Researcher: An arginine stands on a helix at the site this antibody Fv is designed against, with a glutamate and a small nonpolar patch beside it. The target is a DUF305 domain-containing protein from Sphingomonadaceae.

Target sequence: MGGMGGGMQGMGQMPMMEPTAANPFPHVEMKMHMAMMHAIGADATETYVRKMIEHHRGAVEMSRLVLAGKPEGAVSRMATQSITDQNREIDALQAWLRQNGKTAQ

Starting design: VH: QVQLVQSGAEVKKPGASVKVSCKASGYTFNYYFINWVRQATGQGLEWMGWIMPIQGYTGYAQKFQGRVTMTRNTSISTAYMELSSLRSEDTAVYYCARERSPASVGDFAYWGQGTTVTVSS VL: QSVLTQPPSVSAAPGQKVTISCSGSSSNIGSNQVSWYQQLPGTAPKLLIYDNSKRPSGIPDRFSGSKSGTSATLGITGLQTGDEADYYCGTELLSGNLGVVFGGGTKLTVL

Modelled complex:
């Protein structure tokens, strides 16, 4: 919670945005947040589709980071399955944009 | 400006080892994987493996498992690839490469200049 | 033989269009995003396309990419003699170690 989610008043600059062994995720989190903020379409339906593509990209990237450390079997299976499922959902979301005459995200 | 600068050409005999360096500049070294890709003359690109600098974790292509070691020195922003038990088939240009963004995979936007390794008797 | 199959060569005249195919499987292209690279003679590869269809800054829009099922396609329109190069597709391969796989390459000749 500290500093993530952006609330705030009086928050000091925190070097916690650098990756560490225990938390390799900060840049993926920041990239995903910024990409979702800027993923905007002509209406709420298109905006949802564009934001969900960016959300899924970030989730895939976090899964790759955890898999690099060869986690125990349950997490390894969950992260691997997440990559597969979310890339397929990205393909479906992009197909919706294409079928509705929209530019790709 | 992102740059990856590799060590110079090497000539080796079969059975020897070679260690190629890749010095990174223009970005924060710890944030990005470094990948190694080789290319024999007249042949295609062949991925060898990656190293994650912050923790030193590696992933190697099965073909090179047991012969390749990837390391790094984060204080000088340098990655290394060492290939042992060299054969004539290992004659190739060896590249280091970095993905476009942190944790993206297989979208190599930045490449070193290549290091030619020649294995001959 | 590469896991990703590309035609060994293609050719077309200046000003024309060419497409280069990259055929894979459900465990690579079918589950992951595709990148394309241009390699001019004597140089390192250059990223042309990422995330199936996106162009890095500086890549002109006459280069395009798409993915359908387990196949990907690079399109090049308005061919120029400077486009004569080797072209590679690449993607993630999830079998056990976050691997990357490349196609065998396609030599483009501009006649």
């Amino acid at each position: 919670m500290g500093g993530m989610g952006g609330g705030m008043q009086g928050m000091g600059q925190m070097p916690m945005m650098e990756p560490t062994a225990a938390n390799p995720f900060p840049h993926v989190e920041m990239k995903m947040h910024m990409a979702m903020m800027h993923a905007i379409g002509a209406d709420a339906t298109e905006t949802y589709v564009r934001k969900m593509i960016e959300h899924h990209r970030g989730a895939v990237e976090m899964s790759r980071l955890v898999l690099a450390g060869k986690p125990e079997g349950a997490v390894s299976r969950m992260a691997t399955q997440s990559i597969t499922d979310q890339n397929r959902e990205i393909d479906a979301l992009q197909a919706w944009l294409r079928q509705n005459g929209k530019t790709a995200q | 400006q992102v740059q990856l600068v590799q060590s110079g050409a090497e000539v080796k005999k079969p059975g020897a080892s070679v260690k190629v360096s890749c010095k990174a500049s223009g970005y924060t070294f710890n944030y990005y994987f470094i990948n190694w890709v080789r290319q024999a003359t007249g042949q295609g690109l062949e991925w060898m493996g990656w190293i994650m600098p912050i923790q030193g974790y590696t992933g190697y292509a099965q073909k090179f498992q047991g012969r390749v070691t990837m390391t790094r020195n984060t204080s000088i922003s340098t990655a290394y690839m060492e290939l042992s038990s060299l054969r004539s088939e290992d004659t190739a240009v060896y590249y280091c490469a970095r993905e476009r963004s942190p944790a993206s995979v297989g979208d190599f936007a930045y490449w070193g200049q290549g290091t030619t390794v020649t294995v001959s008797s | 033989q590469s896991v990703l199959t590309q035609p060994p060569s293609v050719s077309a005249a200046p000003g024309q269009k060419v497409t280069i195919s990259c055929s894979g499987s459900s465990s690579n292209i079918g589950s992951n995003q595709v990148s394309w690279y241009q390699q001019l003679p004597g140089t390192a590869p250059k990223l042309l396309i990422y995330d199936n269809s996106k162009r890095p800054s500086g890549i002109p829009d006459r280069f395009s990419g798409s993915k359908s099922g387990t196949s990907a396609t690079l399109g090049i329109t308005g061919l120029q003699t400077g486009d004569e190069a080797d072209y590679y597709c690449g993607t993630e391969l999830l079998s056990g170690n976050l691997g990357v796989v490349f196609g065998g390459g396609t030599k483009l000749t501009v006649l």

Modeller: That arginine is target R64. Binder residues carry HC or LC, for heavy or light chain, and numbering is sequential along each chain. All structures and outcomes here come from computation, not from experiment.

Researcher: With the starting design as the parent sequence, does the Fv bind better with HC Y57->R, HC S104->T and LC E92->R?

Modeller: No, it is predicted to bind far worse. In the parent, HC Y57 in CDR-H2 rests on target A68 and G69, HC S104 in CDR-H3 grazes target E61 and R64, and LC E92 in CDR-L3 forms a salt bridge with target R64. The variant cannot be placed reliably. Setting arginine against arginine is a plausible cause, though the substitutions are not separated.

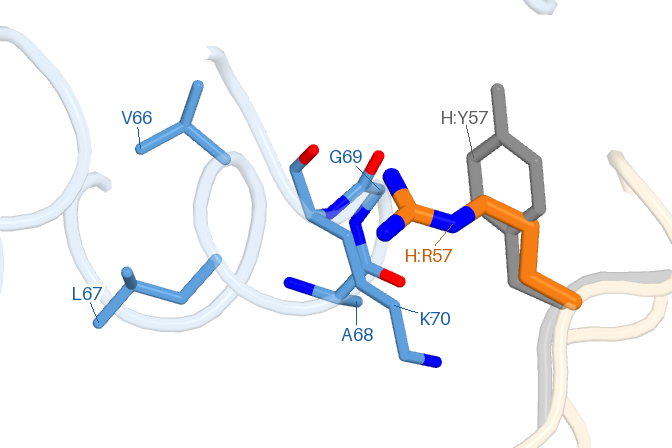
HC Y57->R overlaid on the parent's pose near target A68, G69 and K70, with the old side chain gray, the new one orange and target residues blue. Only one of the repeated predictions is pictured each time, with dashes for its possible hydrogen bonds; a bond that most other predictions lack is treated as absent in the text.

Researcher: What are HC Q55->Y, LC E92->D and LC L98->P likely to do to binding?

Modeller: Likely diminish it greatly, with no dependable pose predicted. HC Q55 in CDR-H2 hydrogen-bonds to the backbone of target A21, and LC L98 in CDR-L3 lies against target R64, L67 and A68. Aspartate at LC 92 keeps the charge but may fall short of the arginine, while proline could distort that loop. Any of the three could contribute.

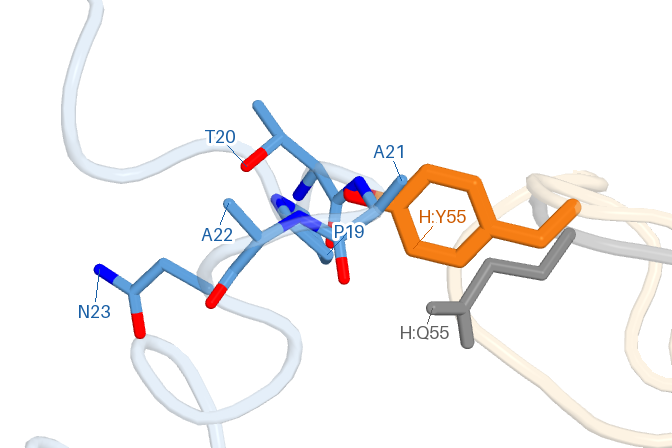
HC Q55->Y overlaid on the parent's pose near target T20, A21 and A22.

Researcher: What is the expected effect of HC F33->L, HC S104->R and LC S31->Y?

Modeller: They are expected to diminish binding sharply. HC F33 in CDR-H1 covers target L65 and A68, and the backbone of LC S31 in CDR-L1 hydrogen-bonds to target N87. The variant's placement is uncertain, so I can only suggest that it gives up aromatic packing or crowds the spaces the two serines occupy.

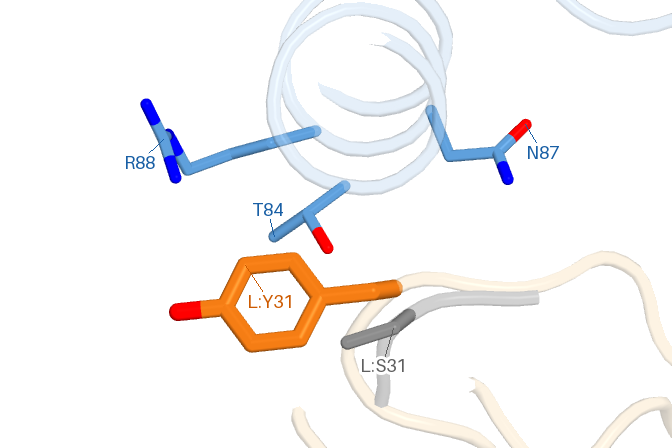
LC S31->Y with target T84, N87 and R88.

Researcher: Following HC S101->T, how does the Fv compare with the parent sequence?

Modeller: It is predicted to bind comparably, so the parent stays. This CDR-H3 serine hydrogen-bonds to target K31, whereas threonine only brushes target K31 and E61. That particular hydrogen bond seems to contribute little.

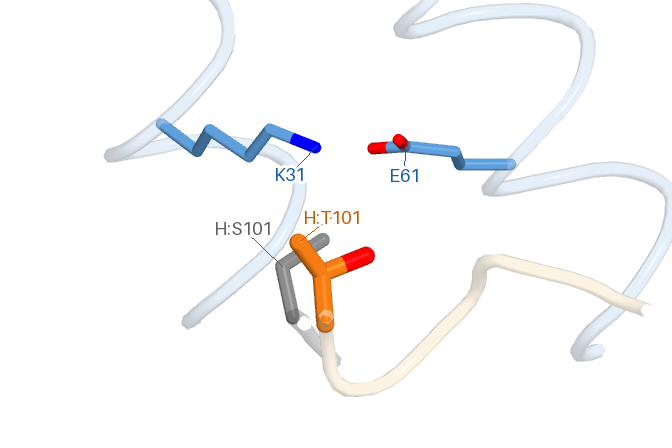
HC S101->T with target K31 and E61.

Researcher: Does HC P102->A make it stick better?

Modeller: No, it makes predicted binding worse. The proline, also in CDR-H3, sits against target H27, and the alanine variant has no trustworthy pose. Alanine offers less surface and leaves the backbone freer, either of which might matter.

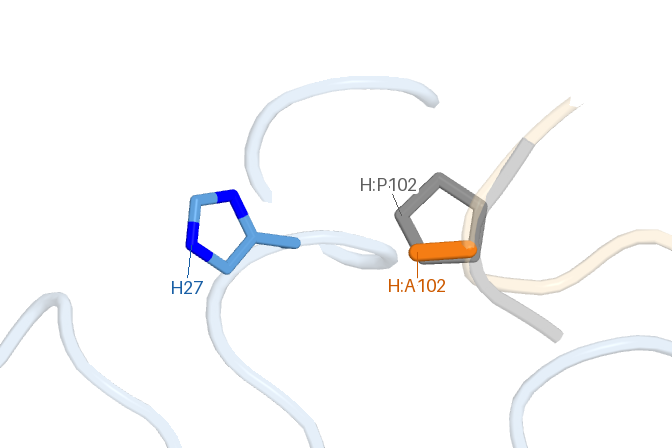
HC P102->A overlaid on the parent's pose beside target H27.

Researcher: After HC P102->Q, HC S104->K and LC N97->Q, does it attach better than before?

Modeller: Yes, it is predicted to attach better, and this becomes the parent sequence. HC Q102 keeps the contact with target H27, and HC K104 lies against target E61, a suitable neighbour for a positive side chain. LC 97 in CDR-L3 makes no lasting contact before or after. Elsewhere, HC R100 no longer sits close to the like-charged target K31, framework residue LC K67 adds packing against target D91, and HC F33 loses target L65. This step alone cannot apportion the credit.

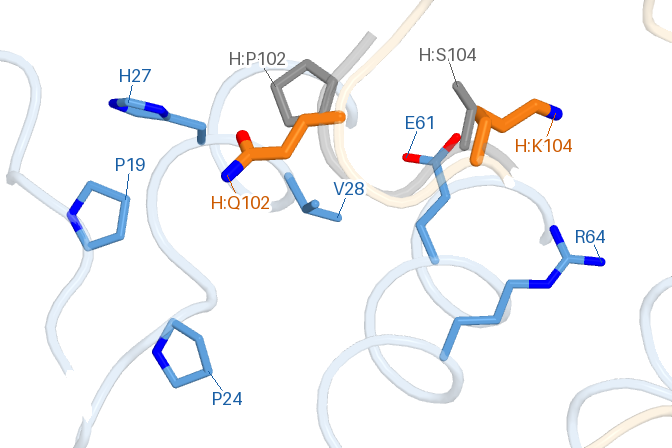
HC P102->Q and HC S104->K with target H27, V28, E61 and R64.

Researcher: Does the Fv bind better with LC Q33->S?

Modeller: No, the prediction is far worse. This CDR-L1 glutamine hydrogen-bonds to target N87, and with serine no reliable pose emerges. Serine is polar too, but probably too short to span the gap.

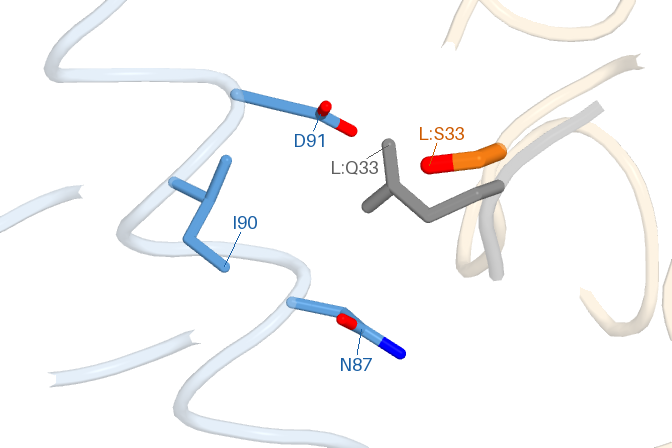
LC Q33->S with target N87, I90 and D91.

Researcher: What is HC V105->L likely to do?

Modeller: It is predicted to enhance binding greatly, and it joins the parent sequence. The contacts do not readily explain so large a gain: valine at this CDR-H3 position presses against target R64, while leucine hardly reaches it. HC F33 does regain target L65, so leucine may help indirectly, by changing how the loops sit.

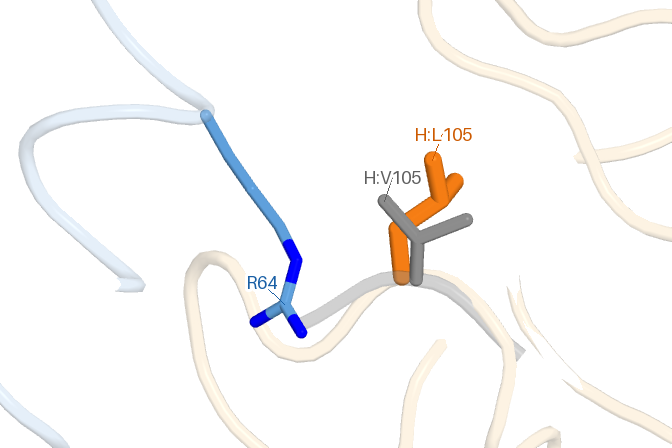
HC V105->L beside target R64.

Researcher: What effect should I expect from LC E92->K?

Modeller: It is expected to diminish binding severely. The glutamate both lies against target R64 and forms a salt bridge with it, and the lysine variant cannot be placed with confidence. Here the charge reversal stands alone, which supports the inference that this arginine needs an acidic partner.

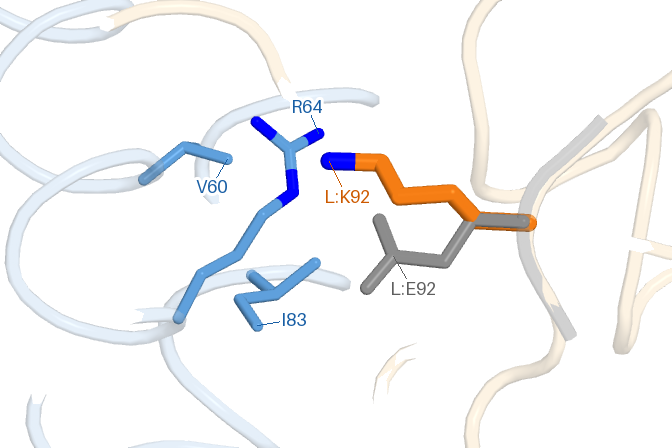
LC E92->K overlaid on the parent's pose near target V60, R64 and I83.

Researcher: Following HC W50->V, HC Q102->Y and HC L105->Q, how does it compare with the parent?

Modeller: It is modelled as binding far worse, with no settled pose. In the parent, HC W50 in CDR-H2 covers target A68, HC Q102 now hydrogen-bonds to target H27 and, through its own backbone, to target K31, and HC L105 skims target R64. Valine may leave a gap, tyrosine may not fit where the amide does, and glutamine makes a nonpolar position polar. Their separate costs are unknown.

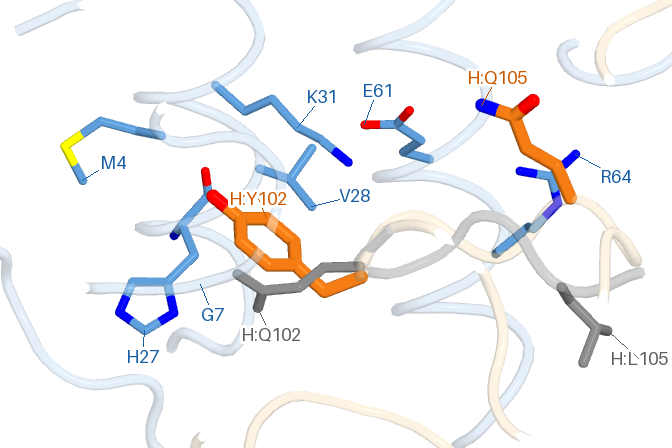
HC Q102->Y and HC L105->Q overlaid on the parent's pose near target H27, K31, E61 and R64.

Researcher: Does HC I54->F make the Fv stick better?

Modeller: Yes, it improves predicted binding and is carried forward. In the parent, this CDR-H2 isoleucine touches target P19, while phenylalanine spans both P19 and T20. A broad ring plausibly covers that target loop better, even though HC Y31 loses its packing against target E18 and HC Q55 its packing against target A21.

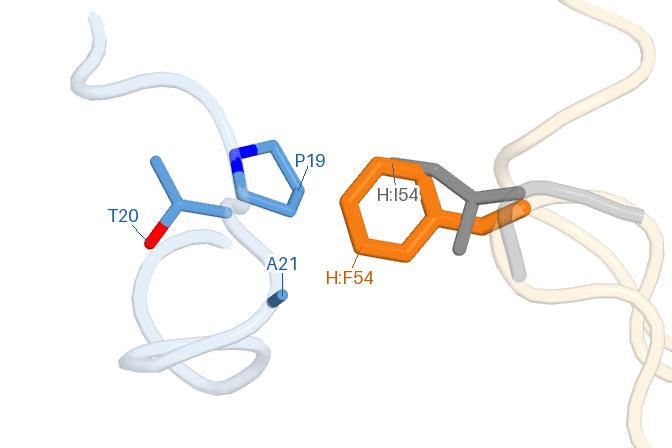
HC I54->F with target P19, T20 and A21.

Researcher: After HC Q102->P, does it attach better?

Modeller: No, it is predicted to attach less well. Proline rests against target H27 and K31 but loses glutamine's hydrogen bonds to both. The salt bridge from HC K104 to target E61 also goes, as does the contact of LC L94 with target T80. This step isolates position 102, and suggests that hydrogen bonding there adds something packing alone does not.

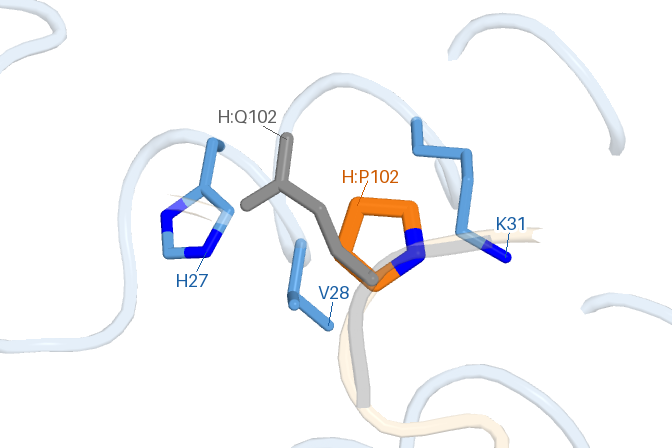
HC Q102->P with target H27, V28 and K31.

Researcher: Does it bind better with HC K104->A?

Modeller: No, predicted binding is about the same, and lysine stays. Lysine forms a salt bridge with target E61 but also sits near the positive target R57. Alanine gives up both and makes a backbone hydrogen bond to target R64. These changes may roughly cancel, so a salt bridge has to be judged along with its neighbours.

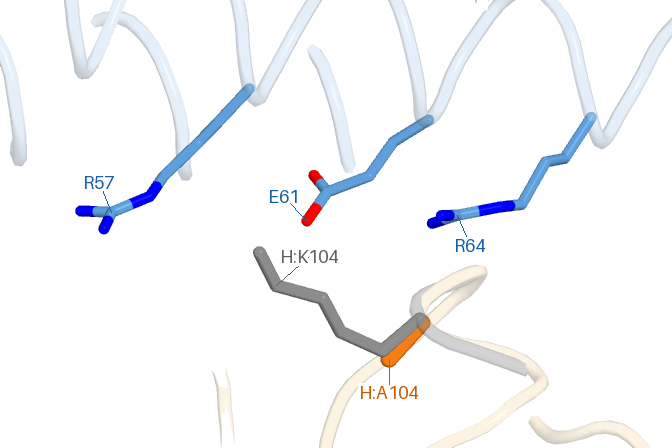
HC K104->A with target R57, E61 and R64.

Researcher: What is HC M52->Y likely to do to binding?

Modeller: Likely enhance it, by the predictions, and it enters the parent sequence. This CDR-H2 methionine only grazes target L65 and A68, whereas tyrosine settles against L65. The rigid ring probably fills the space over that nonpolar patch more fully.

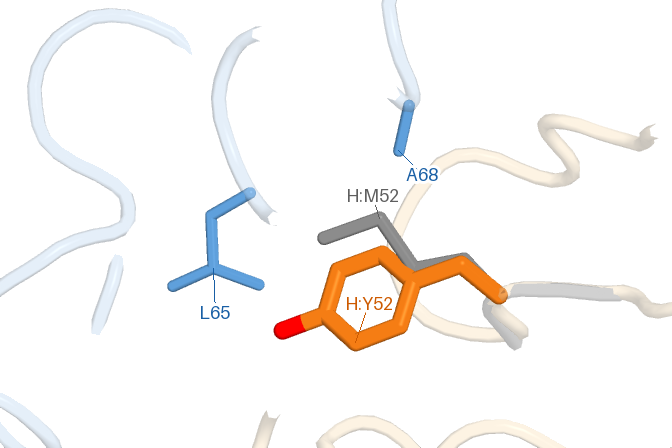
HC M52->Y with target L65 and A68.

Researcher: What is the expected effect of LC S31->L, LC D51->P and LC K54->Y?

Modeller: They are expected to diminish binding greatly. Leucine at LC 31 keeps the contact with target T84 but loses the hydrogen bonds to target N87 and R88. In CDR-L2, proline at LC 51 removes the salt bridge to target R57. Tyrosine at LC 54 removes a like charge near that arginine, but also the contact with target Q105. The lost polar contacts probably outweigh any relief, though no one substitution can be blamed.

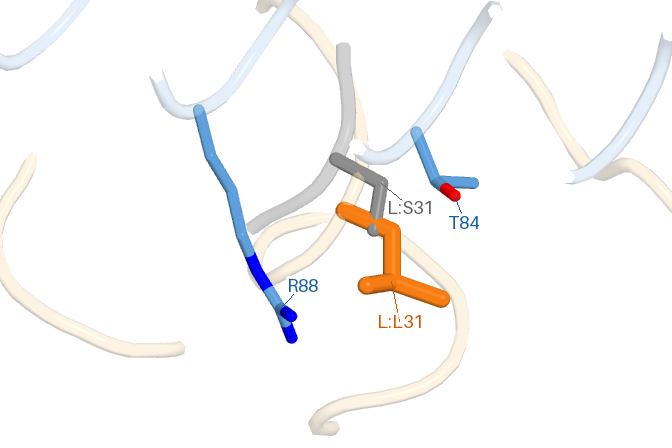
LC S31->L with target T84 and R88.

Researcher: Which design comes out best overall?

Modeller: The one carrying HC M52->Y, HC I54->F, HC P102->Q, HC S104->K, HC V105->L and LC N97->Q. It is predicted to bind far better than the start, and its interface is modelled with confidence.

Final design: VH: QVQLVQSGAEVKKPGASVKVSCKASGYTFNYYFINWVRQATGQGLEWMGWIYPFQGYTGYAQKFQGRVTMTRNTSISTAYMELSSLRSEDTAVYYCARERSQAKLGDFAYWGQGTTVTVSS VL: QSVLTQPPSVSAAPGQKVTISCSGSSSNIGSNQVSWYQQLPGTAPKLLIYDNSKRPSGIPDRFSGSKSGTSATLGITGLQTGDEADYYCGTELLSGQLGVVFGGGTKLTVL

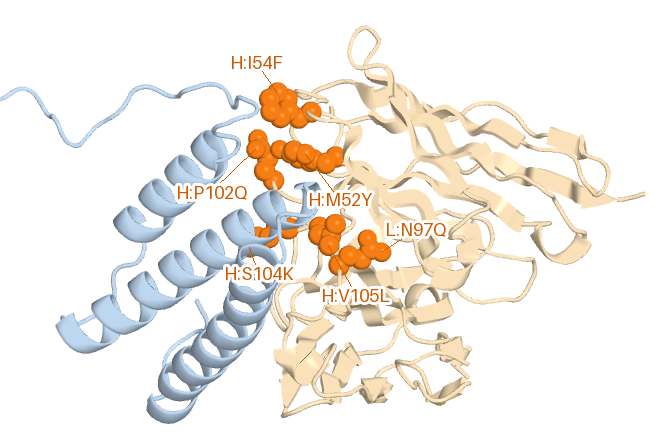
The whole final complex, with the target pale blue, the binder pale orange and the side chains that differ from the start as orange spheres.

Researcher: So what does this target want from a binder?

Modeller: The predictions favor glutamate at LC 92 facing target R64, and glutamines at LC 33 and HC 102 to hydrogen-bond with target N87 and H27. They favor aromatic rings at HC 52, over target L65, and at HC 54, over target P19 and T20. Leucine is strongly preferred to valine at HC 105, despite little direct contact.

With less certainty, because they change only in groups, the predictions favor keeping HC F33, HC W50, HC Y57 and LC L98 around target A68, LC D51 opposite target R57, and a small polar residue at LC 31. HC 101 tolerates threonine and HC 104 alanine. Avoid a positive charge at LC 92, a shortened side chain at LC 33, and alanine or proline in place of glutamine at HC 102.